Interviewer: The target is a rhodanese domain-containing protein from Verrucomicrobiales.

Target sequence: MNAAAQLAVLAAVSLPASGICYRIVGPPDRKITCDPVTLKPHEICFEDVMTRWQGKVLWVDARPRKEWEADGVPGSILWNVDPAEDALKFEADAMERFVDSPTVIVYCGEGNCGLSLQVVEKILKLGVISEVHALHGGVGTLREAGLLKGSSSAP

Starting minibinder: SSSSSSSSSSRREKIKKMIRKLKKMKKKLTAIKRRIKKMFKKYIKIRKKGKGGGDDDELKKIKEMMKMDVRVAIKMKRKIRRMIKKIMKLL

A model of the two together, with the target as the first chain:
């Protein structure tokens, strides 16, 4: 075994060890992972949204109105479960948009947010579209992708 | 060369016919989208009045009419896209 082969073996062993250490100590809090195998019903990974539709979807914000107004995705509509909001107006507003954007991705606050799944169910109950999904990671995923209002770069 | 011209001319005529049909479908789609917008404005106007009882029935009726038109419009957009793809294949 020559010196070049011995160096290649040592580098191969060292690289996985460095990668393991980086993953353990790497940038916490900044990366939202999405495993397609563990997705909830109607949930979708951001990568799949970009692959299937290149982000050309109707974004539906399920957060409180003030948060949507502050940094909601440009061109998004509001549909949340706040009892102070007019649920019938949400329905009517969304139906006007479905004609041009019949693929809908609902997002809510950072982390695990069951509210987006509730809104997905409400949209599906209208019976006018079937391509309706909840974004895994919610607004946090959109922030990492640079799609929120005020972001410097978007896909 | 007349055979080549005849085959190319037949394909070109087929494409022209498809484009005419596409224009008619787009015109119908525009009309449906205008009707949806009109129903949305009517819905908001009635909702702002805030009346109970009979207003709820009228809002339900408008919502069901909007649903029908939205479904038709979505189907028509799909047909338009399929026809565009067919035209692009013939080019």
């Amino acid at each position: 075994m020559n010196a070049a082969a011995q160096l290649a073996v040592l580098a191969a062993v060292s690289l996985p060890a460095s990668g393991i250490c980086y993953r353990i100590v790497g940038p916490p809090d900044r990366k939202i992972t999405c495993d397609p195998v563990t997705l909830k019903p109607h949930e979708i990974c951001f990568e799949d949204v970009m692959t299937r539709w290149q982000g050309k979807v109707l974004w539906v914000d399920a957060r409180p109105r003030k948060e949507w107004e502050a940094d909601g995705v440009p061109g998004s509509i509001l549909w949340n479960v706040d009892p102070a909001e007019d649920a019938l107006k949400f329905e009517a507003d969304a139906m006007e948009r479905f004609v041009d954007s019949p693929t809908v991705i609902v997002y809510c606050g950072e982390g695990n947010c069951g509210l987006s799944l509730q809104v997905v169910e409400k949209i599906l109950k209208l019976g006018v579209i079937s391509e309706v999904h909840a974004l895994h990671g919610g607004v946090g995923t959109l922030r990492e992708a640079g799609l929120l209002k005020g972001s410097s770069s978007a896909p | 060369s007349s055979s080549s011209s005849s085959s190319s001319s037949s394909r070109r005529e087929k494409i022209k016919k498809m484009i005419r049909k596409l224009k008619k479908m787009k015109k119908k789609l525009t009309a449906i989208k205008r009707r949806i917008k009109k129903m949305f404005k009517k819905y908001i106007k009635i909702r702002k009045k805030g009346k109970g009882g009979g207003d709820d029935d009228e809002l339900k009726k408008i919502k069901e009419m909007m649903k029908m038109d939205v479904r038709v419009a979505i189907k028509m957009k799909r047909k338009i896209r399929r026809m565009i793809k067919k035209i692009m294949k013939l080019l």

Nothing here is measured in a lab: structures and outcomes alike are computed predictions.

The first mutant is I74D, in binder helix 2, where isoleucine grazes target F98, V99, P102, V128 and I129. Is it a predicted gain or loss for binding?

Designer: Seemingly a large loss, with no reliable placement on the target. Aspartate probably pays heavily for shedding water beside that hydrophobic patch.

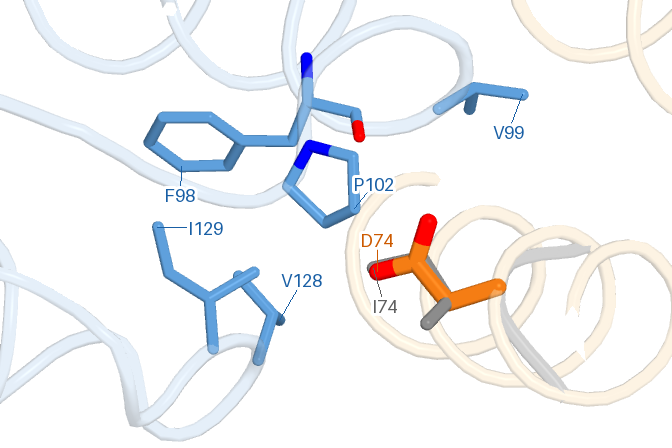
I74D by target F98, V99, P102, V128 and I129, with the old side chain gray, the new orange and target residues blue. In every panel, a dashed line is a polar contact in that particular model; only those that persist from model to model count as bonds in the text.

Interviewer: In helix 1, Y43 rests on target L88 and A92 and hydrogen-bonds to L88's backbone. Does predicted binding go down with Y43F?

Designer: No, it goes up, making this the current lead. Phenylalanine keeps both packing contacts, so the hydroxyl looks dispensable on this nonpolar surface. Elsewhere, binder V70 reaches target F98, and binder K77 trades its D100 salt bridge for backbone hydrogen bonds to target V99 and D100.

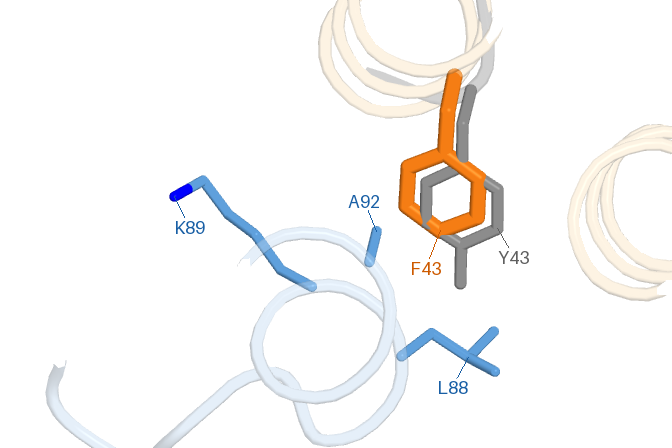
Y43F with target L88, K89 and A92.

Interviewer: Next come R47E and I74E together. R47, in helix 1, touches target L88 and salt-bridges D86; I74 skims the hydrophobic patch. Is less predicted affinity retained?

Designer: Yes, far less, and the model finds no convincing arrangement. One glutamate may repel D86 while the other puts charge against the patch, but their effects can't be separated.

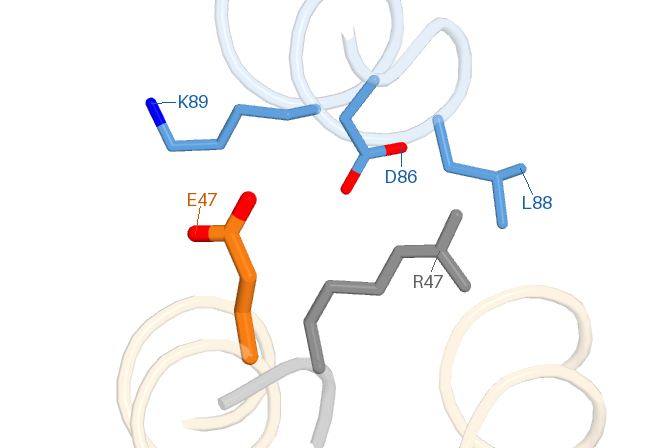
R47E with target D86, L88 and K89.

Interviewer: I36, in helix 1, only brushes target E96 and V99. Is I36V bad news for predicted binding?

Designer: Neither good nor bad, so the lead stays. Valine settles against V99, and small contacts come and go elsewhere. The missing methyl group apparently contributes little.

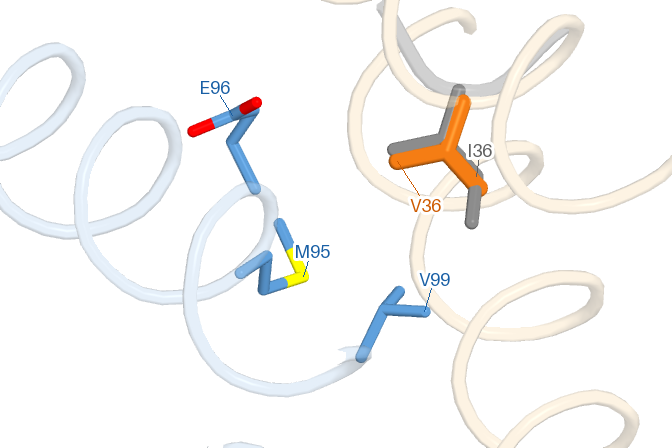
I36V with target M95, E96 and V99.

Interviewer: In helix 2, K67 lies against target M95, L126 and V128, while K77 touches V99 and bonds to the V99 and D100 backbone. How would you categorise K67M with K77H?

Designer: Affinity-reducing in the prediction, so neither is kept. Methionine preserves all three contacts, but histidine loses the hydrogen bonds and hardly reaches the target. That suggests K77H is responsible, though the pair can't prove it.

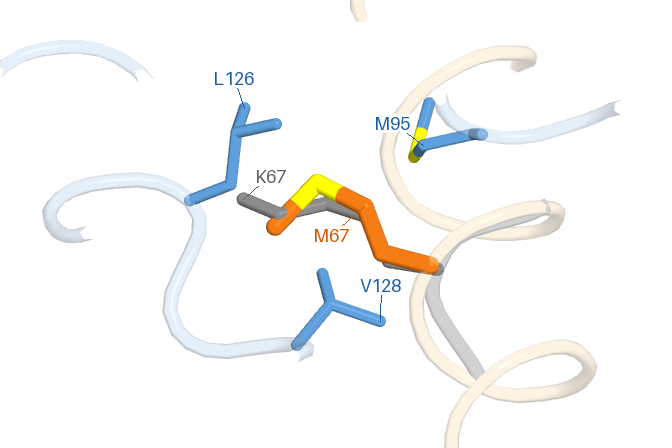
K67M with target M95, L126 and V128.

Interviewer: Now I74Q joins K77H, replacing the isoleucine by the hydrophobic patch and that backbone-bonding lysine. A predicted gain or loss?

Designer: Seemingly a large loss, without a dependable complex. Glutamine is uncharged, so polarity alone may be unwelcome at 74, although the histidine could share the blame.

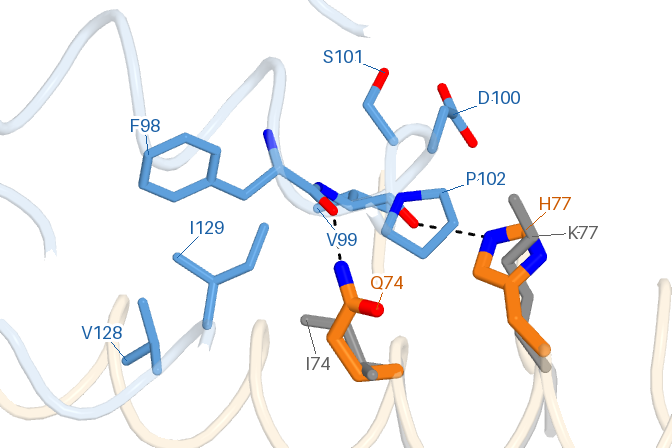
I74Q and K77H with target F98 through P102, V128 and I129.

Interviewer: K33, in helix 1, touches target V99 and salt-bridges D100; K67 lies on target M95, L126 and V128. Does modelled binding fall with K33N plus K67F?

Designer: Yes, sharply, and no trustworthy pose emerges. Asparagine cannot form the salt bridge, and a rigid ring may not fit where flexible lysine does. Either could be responsible.

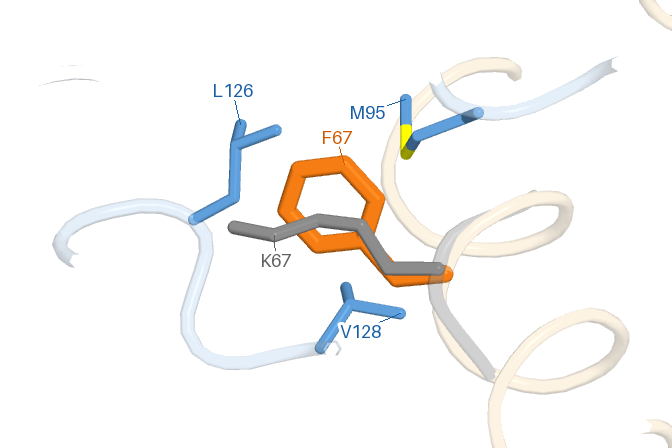
K67F with target M95, L126 and V128.

Interviewer: R47N replaces the arginine that contacts target L88 and pairs with D86. Does it retain less predicted affinity than the current lead?

Designer: No, about the same, and it isn't adopted. Asparagine hydrogen-bonds to D86, while binder F43 gains target K89 and binder K63 gains packing with target L88 and E91. Positive charge seems optional at 47.

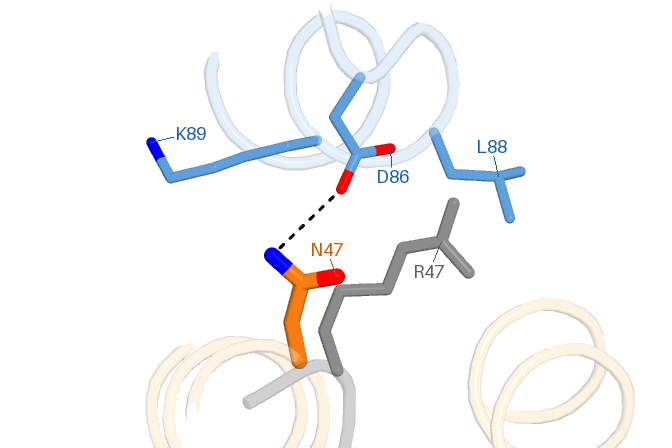
R47N with target D86, L88 and K89.

Interviewer: And R47Y, replacing the same salt-bridging arginine? Is that bad news in the model?

Designer: No, it's good news, and becomes the current lead. Tyrosine lies against target D86 and K89. Binder F43 also reaches K89, and binder K60 and K63 reach target L88, though K67 loses target L126 and K77 its bond to target D100. The ring's broad surface may give packing that asparagine cannot.

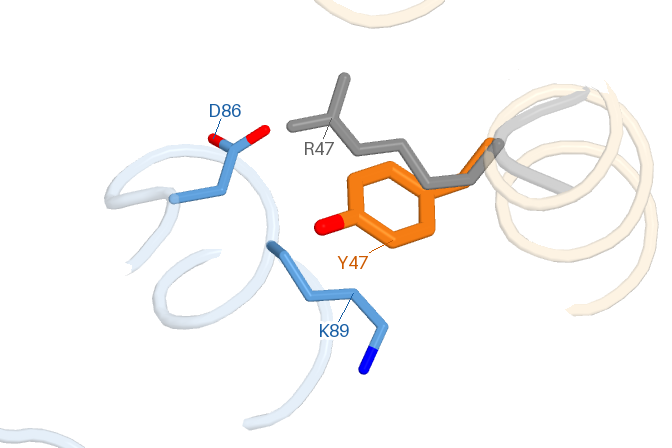
R47Y with target D86 and K89.

Interviewer: G50, further along helix 1, makes no consistent target contact. Which category does G50R fall into?

Designer: Affinity-neutral, as predicted, so glycine stays. Arginine forms a salt bridge with target D86, but an ion pair at the rim may barely repay the water it displaces.

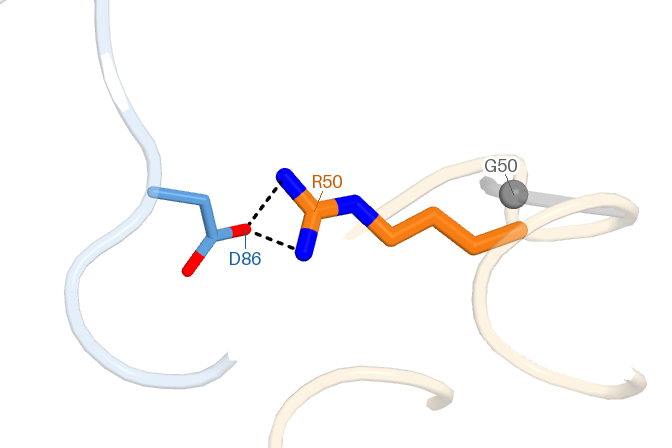
G50R with target D86.

Interviewer: In helix 2, K63 touches target L88, E91 and M95, salt-bridging E91, and K67 now touches M95 and V128. Is K63L with K67M a computed gain or loss?

Designer: Seemingly a gain, and both enter the current lead. Leucine sits against target E91 and A92, and methionine spans M95, L126 and V128, though binder M66 and V70 lose touch with target E96 and F98 respectively. Uncharged chains plausibly suit this largely nonpolar stretch, but neither substitution can take the credit alone.

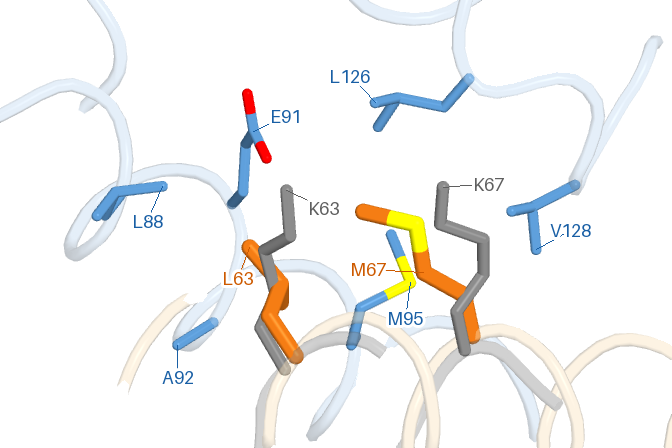
K63L and K67M with target L88, E91, A92, M95, L126 and V128.

Interviewer: I74 now grazes target V128 and I129, while K77 touches V99 and bonds to its backbone. Does predicted binding drop with I74L plus K77Q?

Designer: No, it stays level, and the lead is unchanged. Leucine meets target P102, and glutamine keeps the backbone bond. Unlike the polar replacements at 74, leucine preserves hydrophobicity, which is probably why it is tolerated.

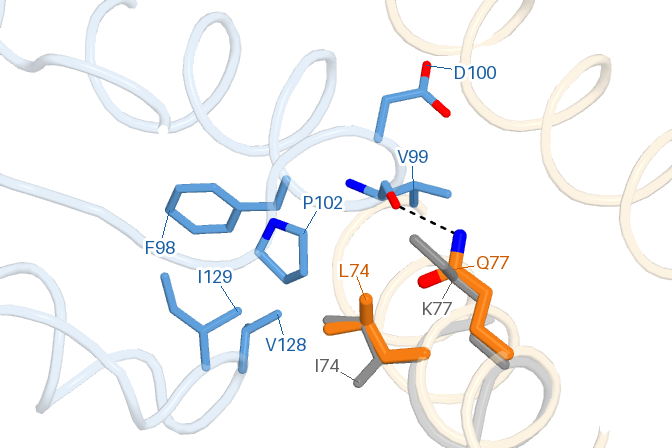
I74L and K77Q with target F98, V99, D100, P102, V128 and I129.

Interviewer: K85, late in helix 2, has no lasting contact with the target. Does K85A retain less expected affinity?

Designer: No, about the same, and it isn't kept. Alanine makes no steady contact either, as fits a position away from the interface.

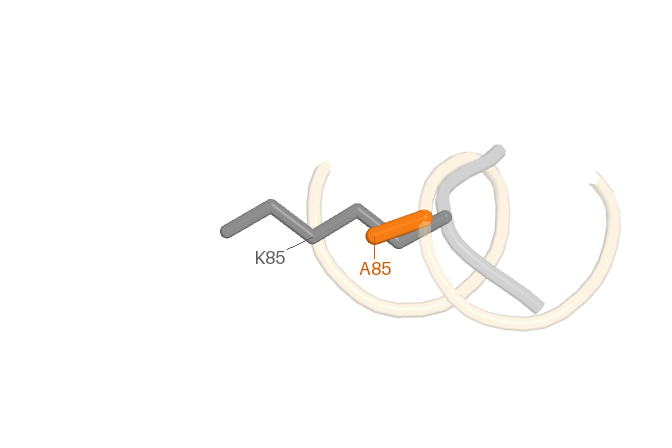
K85A, with no target residue near enough to draw.

Interviewer: I44, in helix 1, leans on target K89. Is I44E bad news for modelled binding?

Designer: Neither good nor bad, so isoleucine remains. Glutamate salt-bridges K89, and binder Y47 gains a hydrogen bond to target D86. However, the new charge sits near target D93, so attraction and repulsion may cancel.

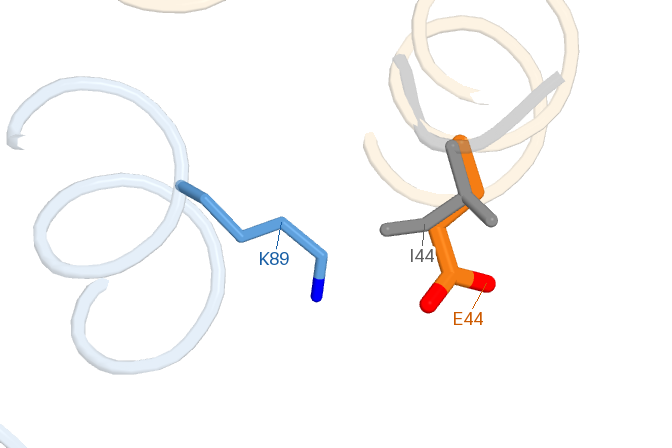
I44E with target K89.

Interviewer: F40, also in helix 1, covers target A92, D93 and E96. How do you classify F40Y?

Designer: Predicted affinity-neutral, and not carried forward. Tyrosine keeps that packing and adds a hydrogen bond to D93, which perhaps just replaces one with water.

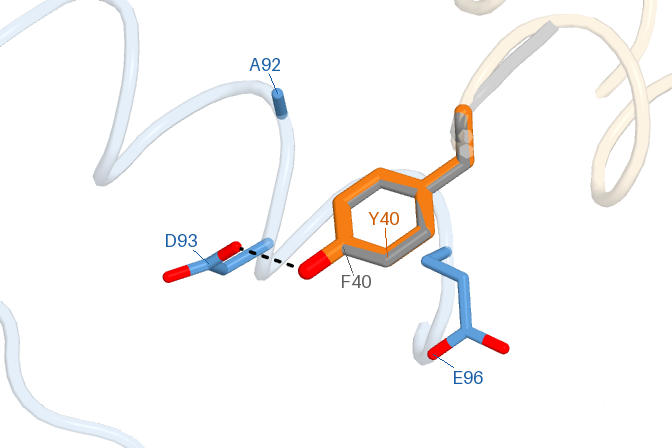
F40Y with target A92, D93 and E96.

Interviewer: What about K77Q alone, replacing the lysine that touches target V99 and bonds to its backbone? A predicted gain or loss?

Designer: Seemingly a wash, so lysine stays. Glutamine maintains the bond, which histidine lost, suggesting that reach and hydrogen bonding matter more here than charge.

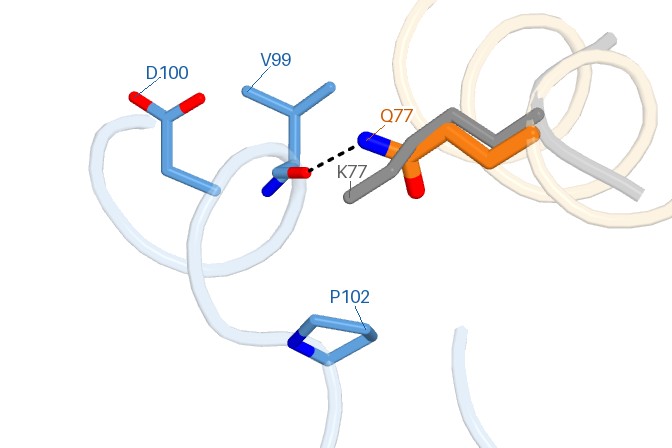
K77Q with target V99, D100 and P102.

Interviewer: Which design is best overall?

Designer: The one carrying Y43F, R47Y, K63L and K67M. It is predicted to bind far better than the start, with a confidently modelled interface.

Final sequence: SSSSSSSSSSRREKIKKMIRKLKKMKKKLTAIKRRIKKMFKKFIKIYKKGKGGGDDDELKKILEMMMMDVRVAIKMKRKIRRMIKKIMKLL

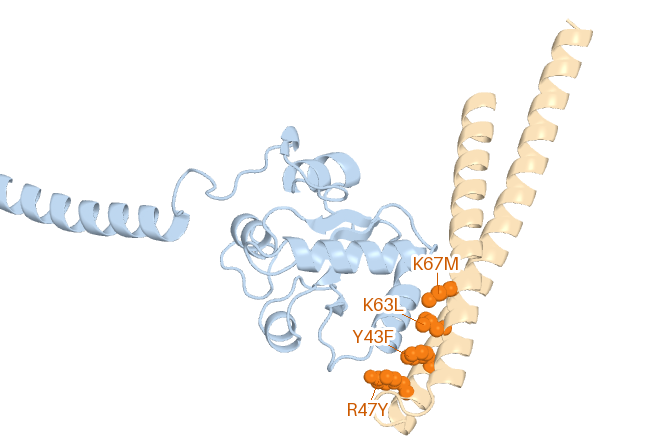
The final complex, target pale blue and binder pale orange, with side chains that differ from the start as orange spheres.

Interviewer: What does this target want from a binder?

Designer: The predictions favor aromatic rings along helix 1: phenylalanine or tyrosine at 40, phenylalanine at 43 and tyrosine at 47, covering the target from D86 to E96. On helix 2, they favor L63 and M67 together, with M66, V70 and A73 completing a nonpolar face against target A92, M95, V99, L126 and V128. Position 74 suits isoleucine or leucine, however light its contacts look.

Polar anchors border that face. Lysine or glutamine at 77 bonds to the target's V99 backbone, R71 bonds to its L126 and G127 backbone, and K33 pairs with its D100, though the last two are never tested alone.

Above all, avoid aspartate at 74. Glutamate or glutamine there, E47, H77, N33 and F67 are suspect, but appear only in pairs. Extra salt bridges or hydrogen bonds from positions 40, 44 and 50 bring no clear predicted benefit.